The starting design is a helical minibinder of 83 residues. Its third, fourth and fifth helices rest against strands, a loop and a helix of the target, a cation transporter dimerization domain-containing protein from Nitrososphaerota incertae sedis.

Target sequence: MSQARKDVPKDSKIYEIASDVPGVMGVHNVSHYTSDQMHYVSLHVMVSREMNLEQAHKISEEIEQKIFATIPDINHVTIHLEPHIAIPTTLKSDYKKTDQKILEILKEYGEIKKIGNIVTLYFDDLLKIDIDCSFDKDLTIESVHDLTSQIEQKIRGQFKNSVITIHPEPF

Starting binder sequence: GLPEEDRRRLARILREIERDPEEFRRNLGAYAERPGPILAEAVREYLAGRLSIRDFIRVLIAYAAQKYGLPEEADEVFEALTQ

A model of the two together, with the target as the first chain:
């Protein structure tokens, strides 16, 4: 089995190897250079924000080992661990149901003079919800805060893993 | 699908970013004068270097698709704009 050992490692192959390691949630900033026929690679690897350092270190070691085994011309690998930033998906089939449930909840509050934009996005399993609502312009900031907190609590009761932000505007 | 004007606006934004990434970073506030928390977080993560420009654009496209109720077209728009 002859390996192509004369080629400079391709960033896409390094991305593939690192991305296939369980626990890796993203890879970026792959760079490499050569000095005295020694290939040095660095990459940034994103892992769960809640992963502890020991778990993350084991992932780094697995990535290194797989890179060396797959691309033997690489001599040094440096991995920079970072917390993952979730990228939203638009393919969740239940977005229409989610929007309808939120609208139903908002309609229960007569203090809302106008319901503006509602934006819902899943970042992995976390549902982020941005809502524009108009309230009586003469309400105090304390009253608006208390009211939006009540509405957020009601919405959170329907969506277990969610972050809700209500943007109050004067009517 | 996604309104044609919004497609052209996104394509223009991407070309401006590719032409002069530092000018885009300086002008980012003008593109998102009053972003909601979803967009504000994405802007902060991008400016901090924790979110790549390509992933930032994915957030922008997904946000717009949800705002206009057209989620099934977001991936096609992203692919067309990121060649």
């Amino acid at each position: 089995m002859s390996q192509a050992r004369k080629d400079v490692p391709k960033d896409s192959k390094i991305y593939e190897i690192a991305s296939d390691v369980p626990g890796v949630m993203g890879v970026h900033n792959v760079s490499h250079y050569t000095s005295d026929q020694m290939h040095y690679v660095s990459l940034h690897v994103m892992v769960s924000r809640e992963m502890n350092l020991e778990q993350a270190h084991k992932i780094s070691e697995e990535i290194e080992q797989k890179i060396f085994a797959t691309i033997p011309d690489i001599n040094h690998v440096t991995i920079h661990l970072e917390p993952h930033i979730a990228i939203p998906t638009t393919l969740k089939s239940d977005y229409k149901k989610t929007d309808q449930k939120i609208l139903e909840i908002l309609k229960e509050y007569g203090e809302i003079k106008k319901i503006g934009n509602i934006v819902t996005l899943y970042f992995d399993d976390l549902l982020k919800i941005d809502i524009d609502c108009s309230f009586d312009k003469d309400l105090t900031i304390e009253s608006v805060h208390d009211l939006t907190s009540q509405i957020e609590q009601k919405i959170r009761g329907q969506f277990k893993n969610s972050v809700i932000t209500i943007h109050p505007e004067p009517f | 699908g996604l309104p044609e004007e919004d497609r052209r606006r996104l394509a223009r934004i991407l070309r401006e970013i590719e032409r002069d990434p530092e000018e885009f970073r300086r002008n980012l506030g003008a593109y998102a004068e009053r972003p909601g928390p979803i967009l504000a977080e994405a802007v902060r993560e991008y400016l901090a270097g924790r979110l790549s420009i390509r992933d930032f654009i994915r957030v922008l496209i997904a946000y717009a698709a949800q705002k206009y109720g057209l989620p099934e077209e977001a991936d096609e728009v992203f692919e067309a704009l990121t060649q």

The binder's Pro37 and Ile38 sit on the target's strands around Asp130. Its fourth helix runs from the target's Ile87 and Pro88 to Val119 and Leu121, and its Pro71 meets the target's Thr90. Every structure and binding outcome here is a computed prediction, with no experimental measurement behind it. Each round swaps binder residues in the incumbent, the best design so far.

## Round 1: positions 37, 38, 51 and 75

The swaps are proline 37 to tyrosine, isoleucine 38 to proline, leucine 51 to methionine and aspartate 75 to glutamate. Pro37 touches the target's Asp130 and Thr165. Ile38 nestles against Leu121, Phe123 and Lys128, and its backbone hydrogen-bonds to Asp130. The other two only graze the target. Better binder, worse binder, or equivalent?

Result: A worse binder, by prediction. No reliable placement emerges. Proline lacks an amide hydrogen and may forfeit the bond to Asp130, though the four swaps cannot be separated.

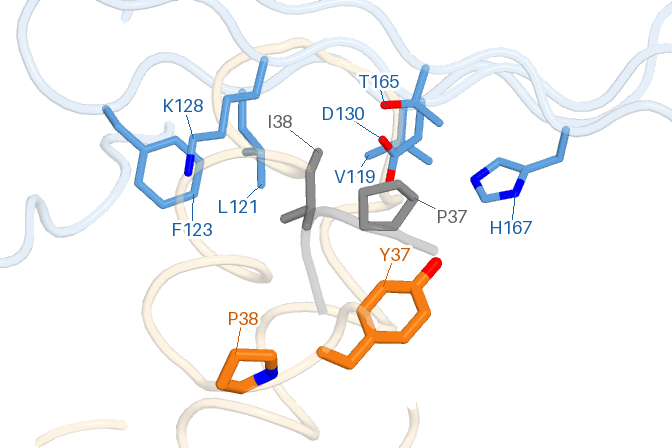
Isoleucine 38 to proline and proline 37 to tyrosine, overlaid on the earlier pose near Phe123, Asp130 and Thr165, with old side chains gray, new ones orange and target residues blue. In every panel, a dashed line is a polar contact in that particular model; the discussion ignores those that don't recur across predictions.

## Round 2: positions 45 and 66

We change glutamate 45 to aspartate and glutamine 66 to arginine. Glu45 touches the target's Ile85, while Gln66 lies against Tyr95 and Leu121 and hydrogen-bonds to the Thr120 backbone. Is affinity left intact?

Result: No, predicted affinity actually increases, and both swaps are kept. Asp45 still touches Ile85, now joined by the binder's Arg50. Arg66 preserves glutamine's contacts and adds Thr90, another hydrogen bond to Thr120 and a salt bridge with Asp99. Its length and positive charge probably explain the gain, although it is not tested alone.

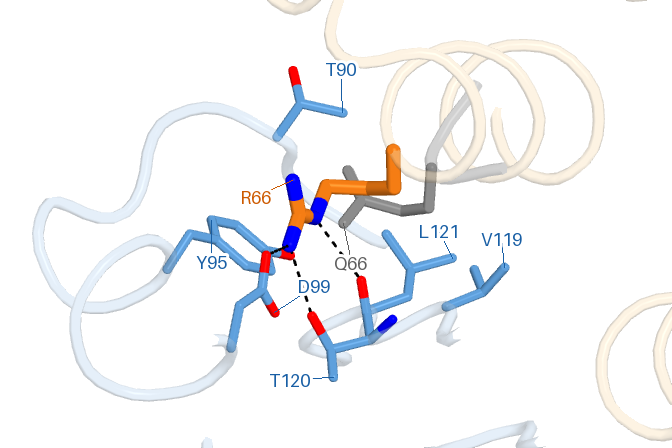
Glutamine 66 to arginine beside the target's Tyr95, Asp99 and Thr120.

## Round 3: positions 34, 45 and 50

Take arginine 34 to aspartate, aspartate 45 to methionine and arginine 50 to leucine. Arg34 forms a salt bridge with the target's Asp132, Asp45 touches Ile85, and Arg50 touches His28 and Ile85. How does this variant bind compared with the incumbent?

Result: Far more weakly, as modelled. It finds no dependable pose. Asp34 would turn attraction to Asp132 into repulsion, one plausible contributor.

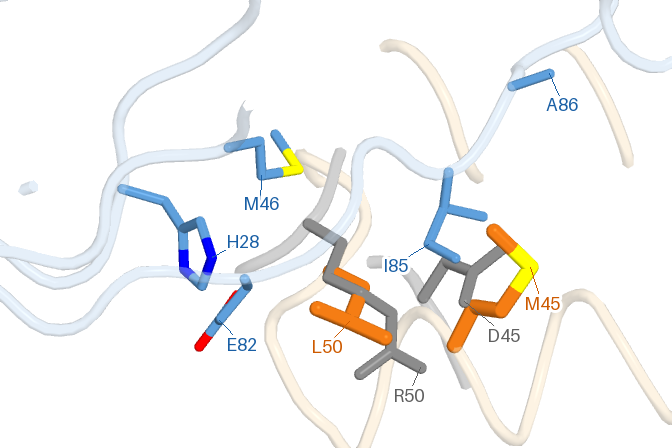
Arginine 50 to leucine and aspartate 45 to methionine near the target's His28, Glu82 and Ile85.

## Round 4: position 62

The swap is alanine 62 to glutamate, where the fourth helix presses on the target's Pro88 and Leu121. Is this better, worse or equivalent?

Result: Predicted binding is worse. Glu62 keeps Pro88 but loses Leu121, and the binder's Arg50 leaves His28. A larger, charged side chain seems ill suited to this nonpolar spot.

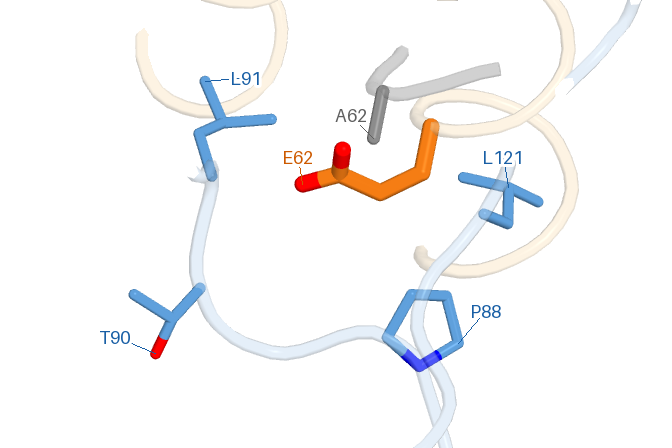
Alanine 62 to glutamate beside the target's Pro88 and Leu121.

## Round 5: positions 49, 63 and 67

Consider glycine 49 to glutamate, tyrosine 63 to tryptophan and lysine 67 to threonine. Gly49 brushes the target's His28, and the other two lean on Val119. Does affinity hold?

Result: Yes, computed affinity is about the same, and the incumbent stays. Glu49 gains a backbone hydrogen bond to His28, while Trp63 and Thr67 only skim Val119. Gain and loss may cancel, or these contacts may matter little.

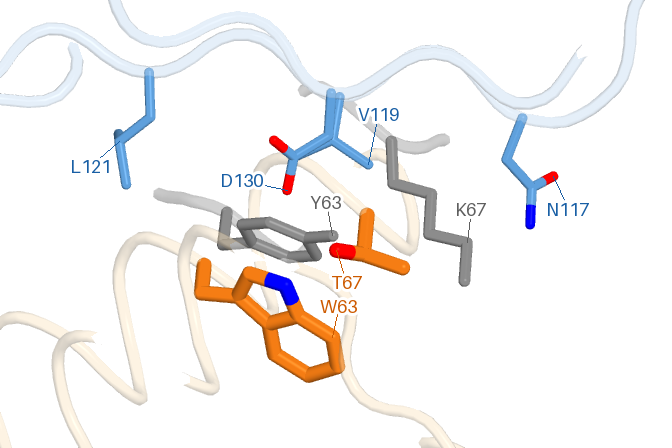
Tyrosine 63 to tryptophan and lysine 67 to threonine near the target's Val119 and Leu121.

## Round 6: positions 38, 41, 66 and 67

The swaps are isoleucine 38 to leucine, glutamate 41 to aspartate, arginine 66 to glutamate and lysine 67 to aspartate. In that order, the old residues meet the target's Leu121 and Phe123 patch, Lys128, Asp99 and Val119. How does binding compare?

Result: It is predicted to be much weaker. The binder has no convincing placement. Glu66 would face Asp99 with like charge, a likely but unisolated cause.

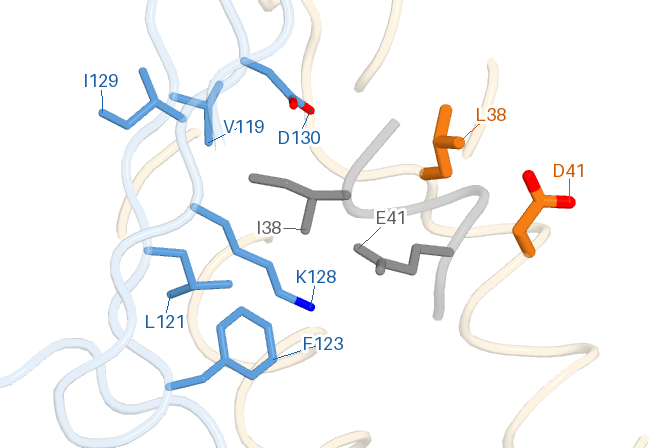
Isoleucine 38 to leucine and glutamate 41 to aspartate, overlaid on the earlier pose near Phe123 and Lys128.

## Round 7: position 30

We try alanine 30 to arginine, at a second-helix position without lasting target contact. Better, worse or equivalent?

Result: Roughly equivalent in the prediction, so the swap is not kept. Arg30 makes no stable contact either, which likely explains the indifference.

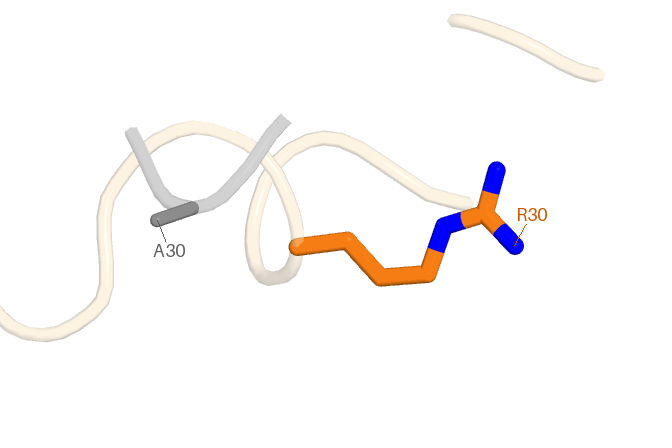
Alanine 30 to arginine, with the old binder overlaid on the new pose and no target residue nearby.

## Round 8: positions 30, 37, 41 and 70

Alanine 30 to arginine returns with proline 37 to alanine, glutamate 41 to aspartate and leucine 70 to alanine. Pro37 touches the target's Asp130 and Thr165, Glu41 pairs with Lys128, and the others are off the interface. Is affinity intact?

Result: No, modelled affinity rises, and all four carry forward. Asp41 keeps the salt bridge, and the Ala37 backbone hydrogen-bonds to Asp130. Alanine supplies the amide hydrogen that proline lacks, a plausible source of the gain, though only Arg30 has been tested alone.

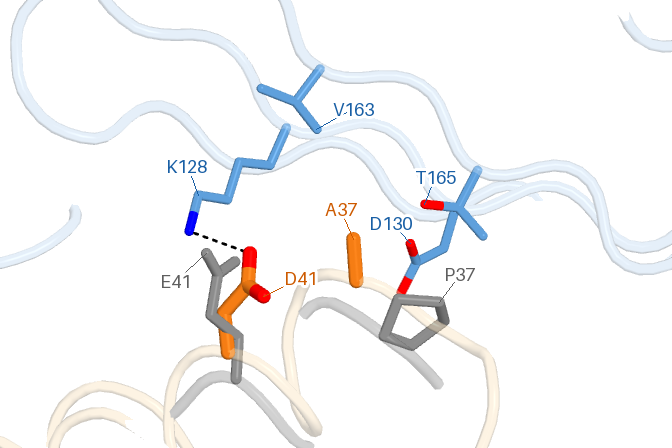
Proline 37 to alanine and glutamate 41 to aspartate beside the target's Lys128, Asp130 and Thr165.

## Round 9: positions 37 and 66

Take alanine 37 to isoleucine and arginine 66 to histidine. Ala37 bonds to the target's Asp130, and Arg66 to Asp99 and Thr120. How does this variant compare?

Result: It is expected to bind far more weakly. Its pose is unresolved. Histidine, shorter and mostly neutral, probably cannot sustain the salt bridge, and branched Ile37 may crowd the strands.

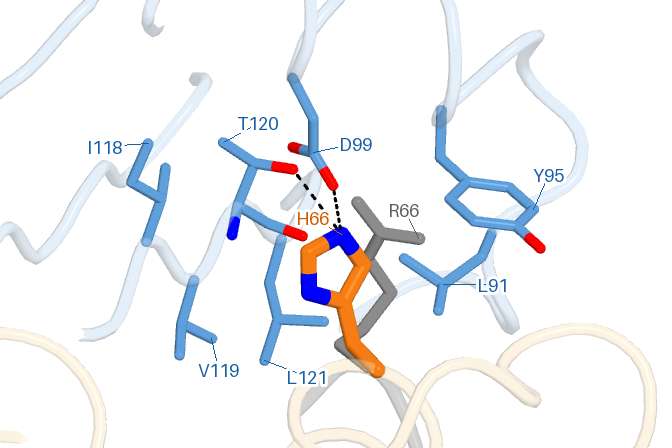
Arginine 66 to histidine near the target's Tyr95, Asp99 and Thr120.

## Round 10: position 53

The swap is isoleucine 53 to alanine, at a fourth-helix position with no persistent target contact. Is the binder better, worse or equivalent?

Result: Better, by prediction, and it becomes the incumbent. Ala53 also stays off the interface, so the contacts do not explain the gain.

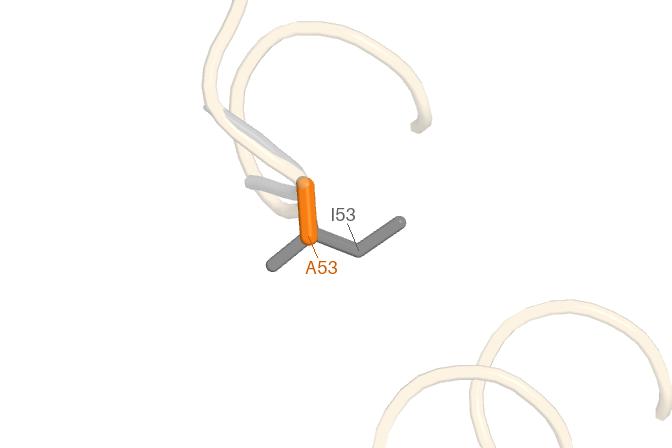
Isoleucine 53 to alanine, with no target residue close enough to draw.

## Round 11: positions 36, 51, 55 and 71

We change glycine 36 to aspartate, leucine 51 to tyrosine, aspartate 55 to leucine and proline 71 to phenylalanine. Gly36 and Pro71 make backbone hydrogen bonds to the target's Thr165 and Thr90 respectively. Leu51 touches Ile85, and Asp55 touches Ile87. Does affinity survive?

Result: No, predicted affinity drops sharply. The pose shifts. Asp36 sits near the like-charged Asp130, Phe71 loses hold of the target, and Leu55 makes only glancing contact. Tyr51 keeps Ile85, but the binder's Ala48 and Arg50 leave His28. Small gains at its Ala37 and Ile38 apparently cannot compensate.

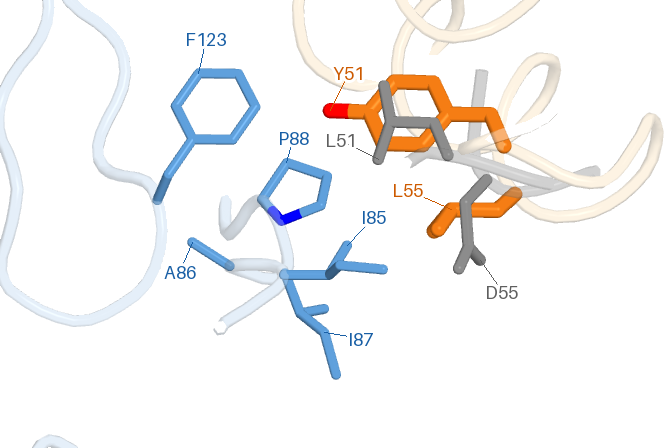
Leucine 51 to tyrosine and aspartate 55 to leucine beside the target's Ile85, Ile87 and Pro88.

## Round 12: positions 6, 33 and 39

Consider aspartate 6 to valine, glutamate 33 to arginine and leucine 39 to glutamate. None of the old residues consistently touches the target. How does binding compare with the incumbent's?

Result: The variant is modelled to bind more tightly, and all three are kept. They remain off the interface. However, the binder's Ala37 picks up its Asp130 bond and a Thr165 contact, and Ile38 gains Phe123, while Gly36 loses its Thr165 bond. The swaps may indirectly reseat the third helix.

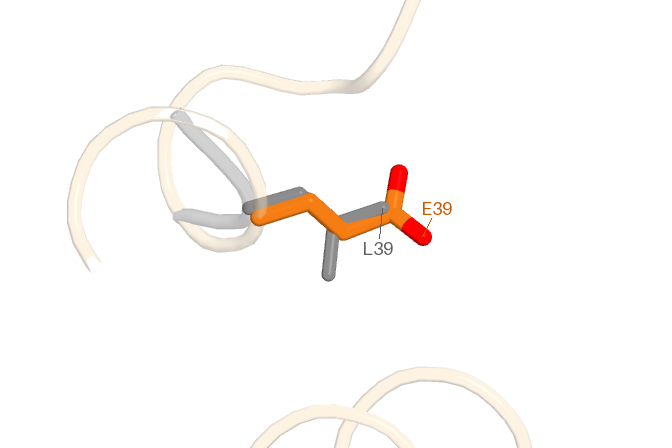
Leucine 39 to glutamate, with no target residue in drawing range.

## Round 13: positions 37, 50 and 62

The swaps are alanine 37 to arginine, arginine 50 to valine and alanine 62 to serine. Ala37 meets the target's Asp130 and Thr165, and Ala62 meets Pro88 and Leu121. Arg50 now lies against His28, Met46 and Ile85 and forms a salt bridge with Glu82. Better, worse or equivalent?

Result: Worse, as computed. Arg37 gains salt bridges with Asp130 and Asp132, and Ser62 keeps alanine's contacts. But Val50 loses arginine's partners, and the binder's Asp45, Ala48 and Leu51 also let go. Those losses seem to outweigh the new charge pairs.

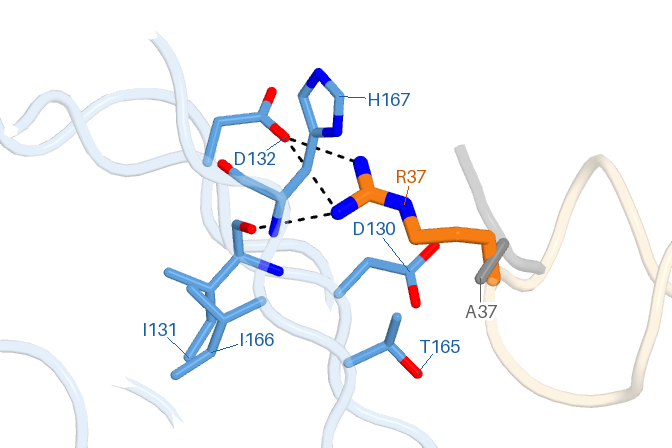
Alanine 37 to arginine near the target's Asp130, Asp132 and Thr165, with the old binder overlaid on the new pose.

## Round 14: positions 37, 50, 59 and 66

Take alanine 37 to glutamate, arginine 50 to glutamate, valine 59 to leucine and arginine 66 to valine. Val59 rests on the target's Pro88 and Phe123, while the others engage Asp130, Glu82 and Asp99 respectively. Is affinity preserved?

Result: No, expected affinity falls steeply. No trustworthy pose remains. Removing two salt bridges and placing acids beside acids probably both hurt.

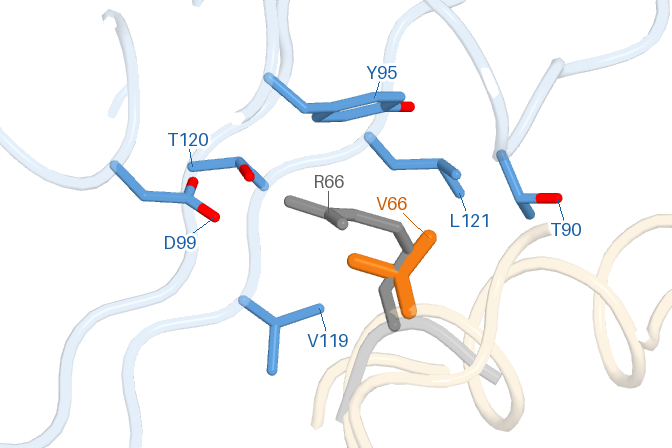
Arginine 66 to valine, overlaid on the earlier pose near Tyr95, Asp99 and Thr120.

## Round 15: positions 50, 66 and 75

We try arginine 50 to leucine, arginine 66 to serine and aspartate 75 to alanine. The arginines pair with the target's Glu82 and Asp99, and Asp75 has no regular partner. How does this variant bind by comparison?

Result: Much more weakly, by prediction. Its placement is uncertain. Neither leucine nor serine can form a salt bridge, suggesting that lost charge pairing matters even without added repulsion.

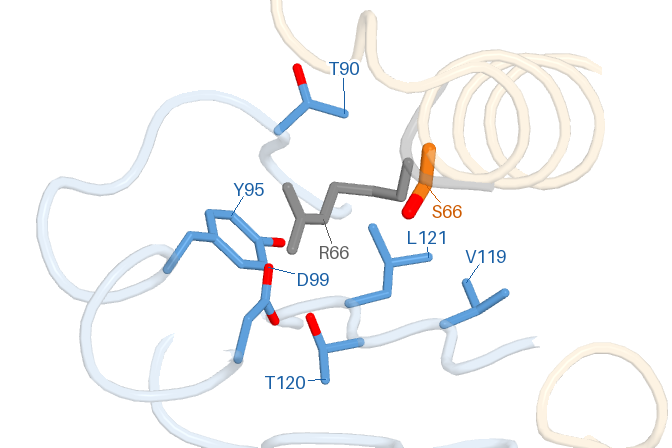
Arginine 66 to serine, overlaid on the earlier pose near Asp99 and Thr120.

## Round 16: position 59

The swap is valine 59 to methionine, against the target's Pro88 and Phe123. Is it better, worse or equivalent?

Result: The predicted binding is worse. Met59 keeps both contacts, but the binder's Ala62 loses Pro88 and its Arg50 no longer rests against Glu82. The longer side chain may prop the surfaces apart.

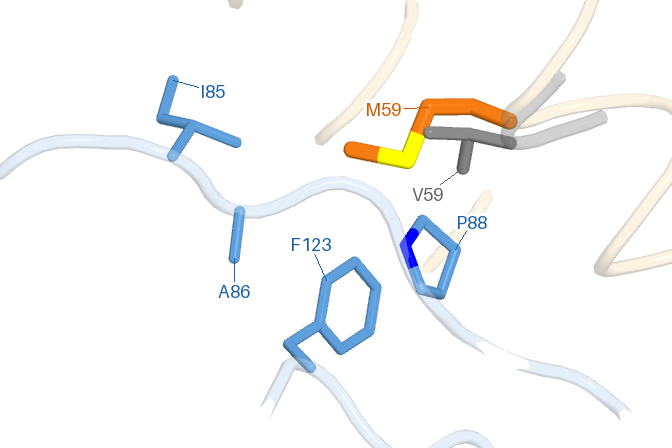
Valine 59 to methionine beside the target's Pro88 and Phe123.

## Round 17: positions 62 and 67

Consider alanine 62 to lysine and lysine 67 to isoleucine. Ala62 touches the target's Pro88 and Leu121, and Lys67 touches Val119. Does affinity stay intact?

Result: No, modelled affinity drops greatly. No credible pose appears. Lys62 is the likelier cause, since glutamate also hurts there, whereas the variant with Thr67 holds its own.

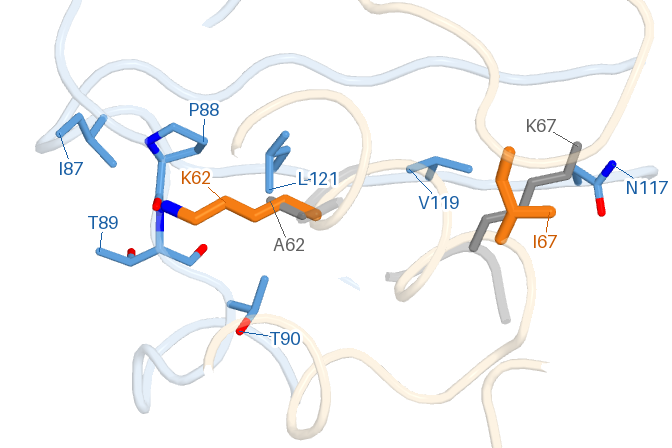
Alanine 62 to lysine and lysine 67 to isoleucine, overlaid on the earlier pose near Pro88, Val119 and Leu121.

## The overall best design

The round 12 design, carrying the swaps of rounds 2, 8, 10 and 12, has a confidently modelled interface and is predicted to bind far better than the start.

Final sequence: GLPEEVRRRLARILREIERDPEEFRRNLGRYARRPGAIEADAVRDYLAGRLSARDFIRVLIAYAARKYGAPEEADEVFEALTQ

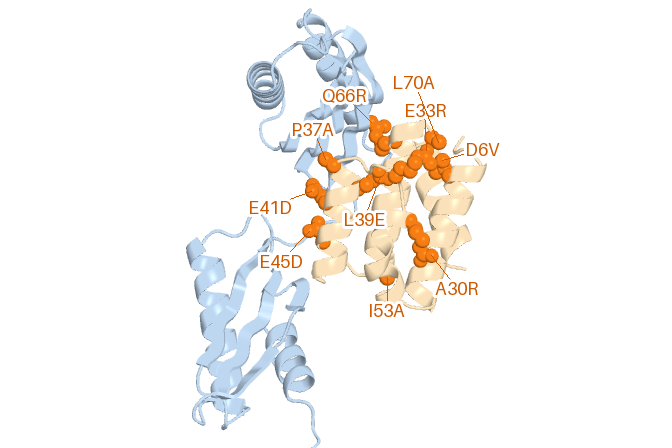
The final complex, with the target pale blue, the binder pale orange and side chains that differ from the start as orange spheres.

## What this target wants

The predictions favor long, positive side chains facing the target's acids: the binder's Arg66 at Asp99 and Thr120, and its Arg50 at Glu82 and His28. Every variant replacing either arginine fares worse, though always alongside other swaps.

On the target's strands, they favor a small Ala37 and a nonpolar Ile38, both with backbones bonded to Asp130, and an acid at binder position 41 for Lys128. Against the target's Pro88, Leu121 and Phe123, they favor the compact, nonpolar Val59 and Ala62. The binder's Asp45, Leu51, Asp55, Arg58 and Pro71 hold the target's loop from Ile85 to Leu91, while its positions 63 and 67 appear more tolerant.

The predictions argue against extra length at binder position 59, large charged residues at 62, proline at 38, and acids facing the target's Glu82, Asp99, Asp130 or Asp132.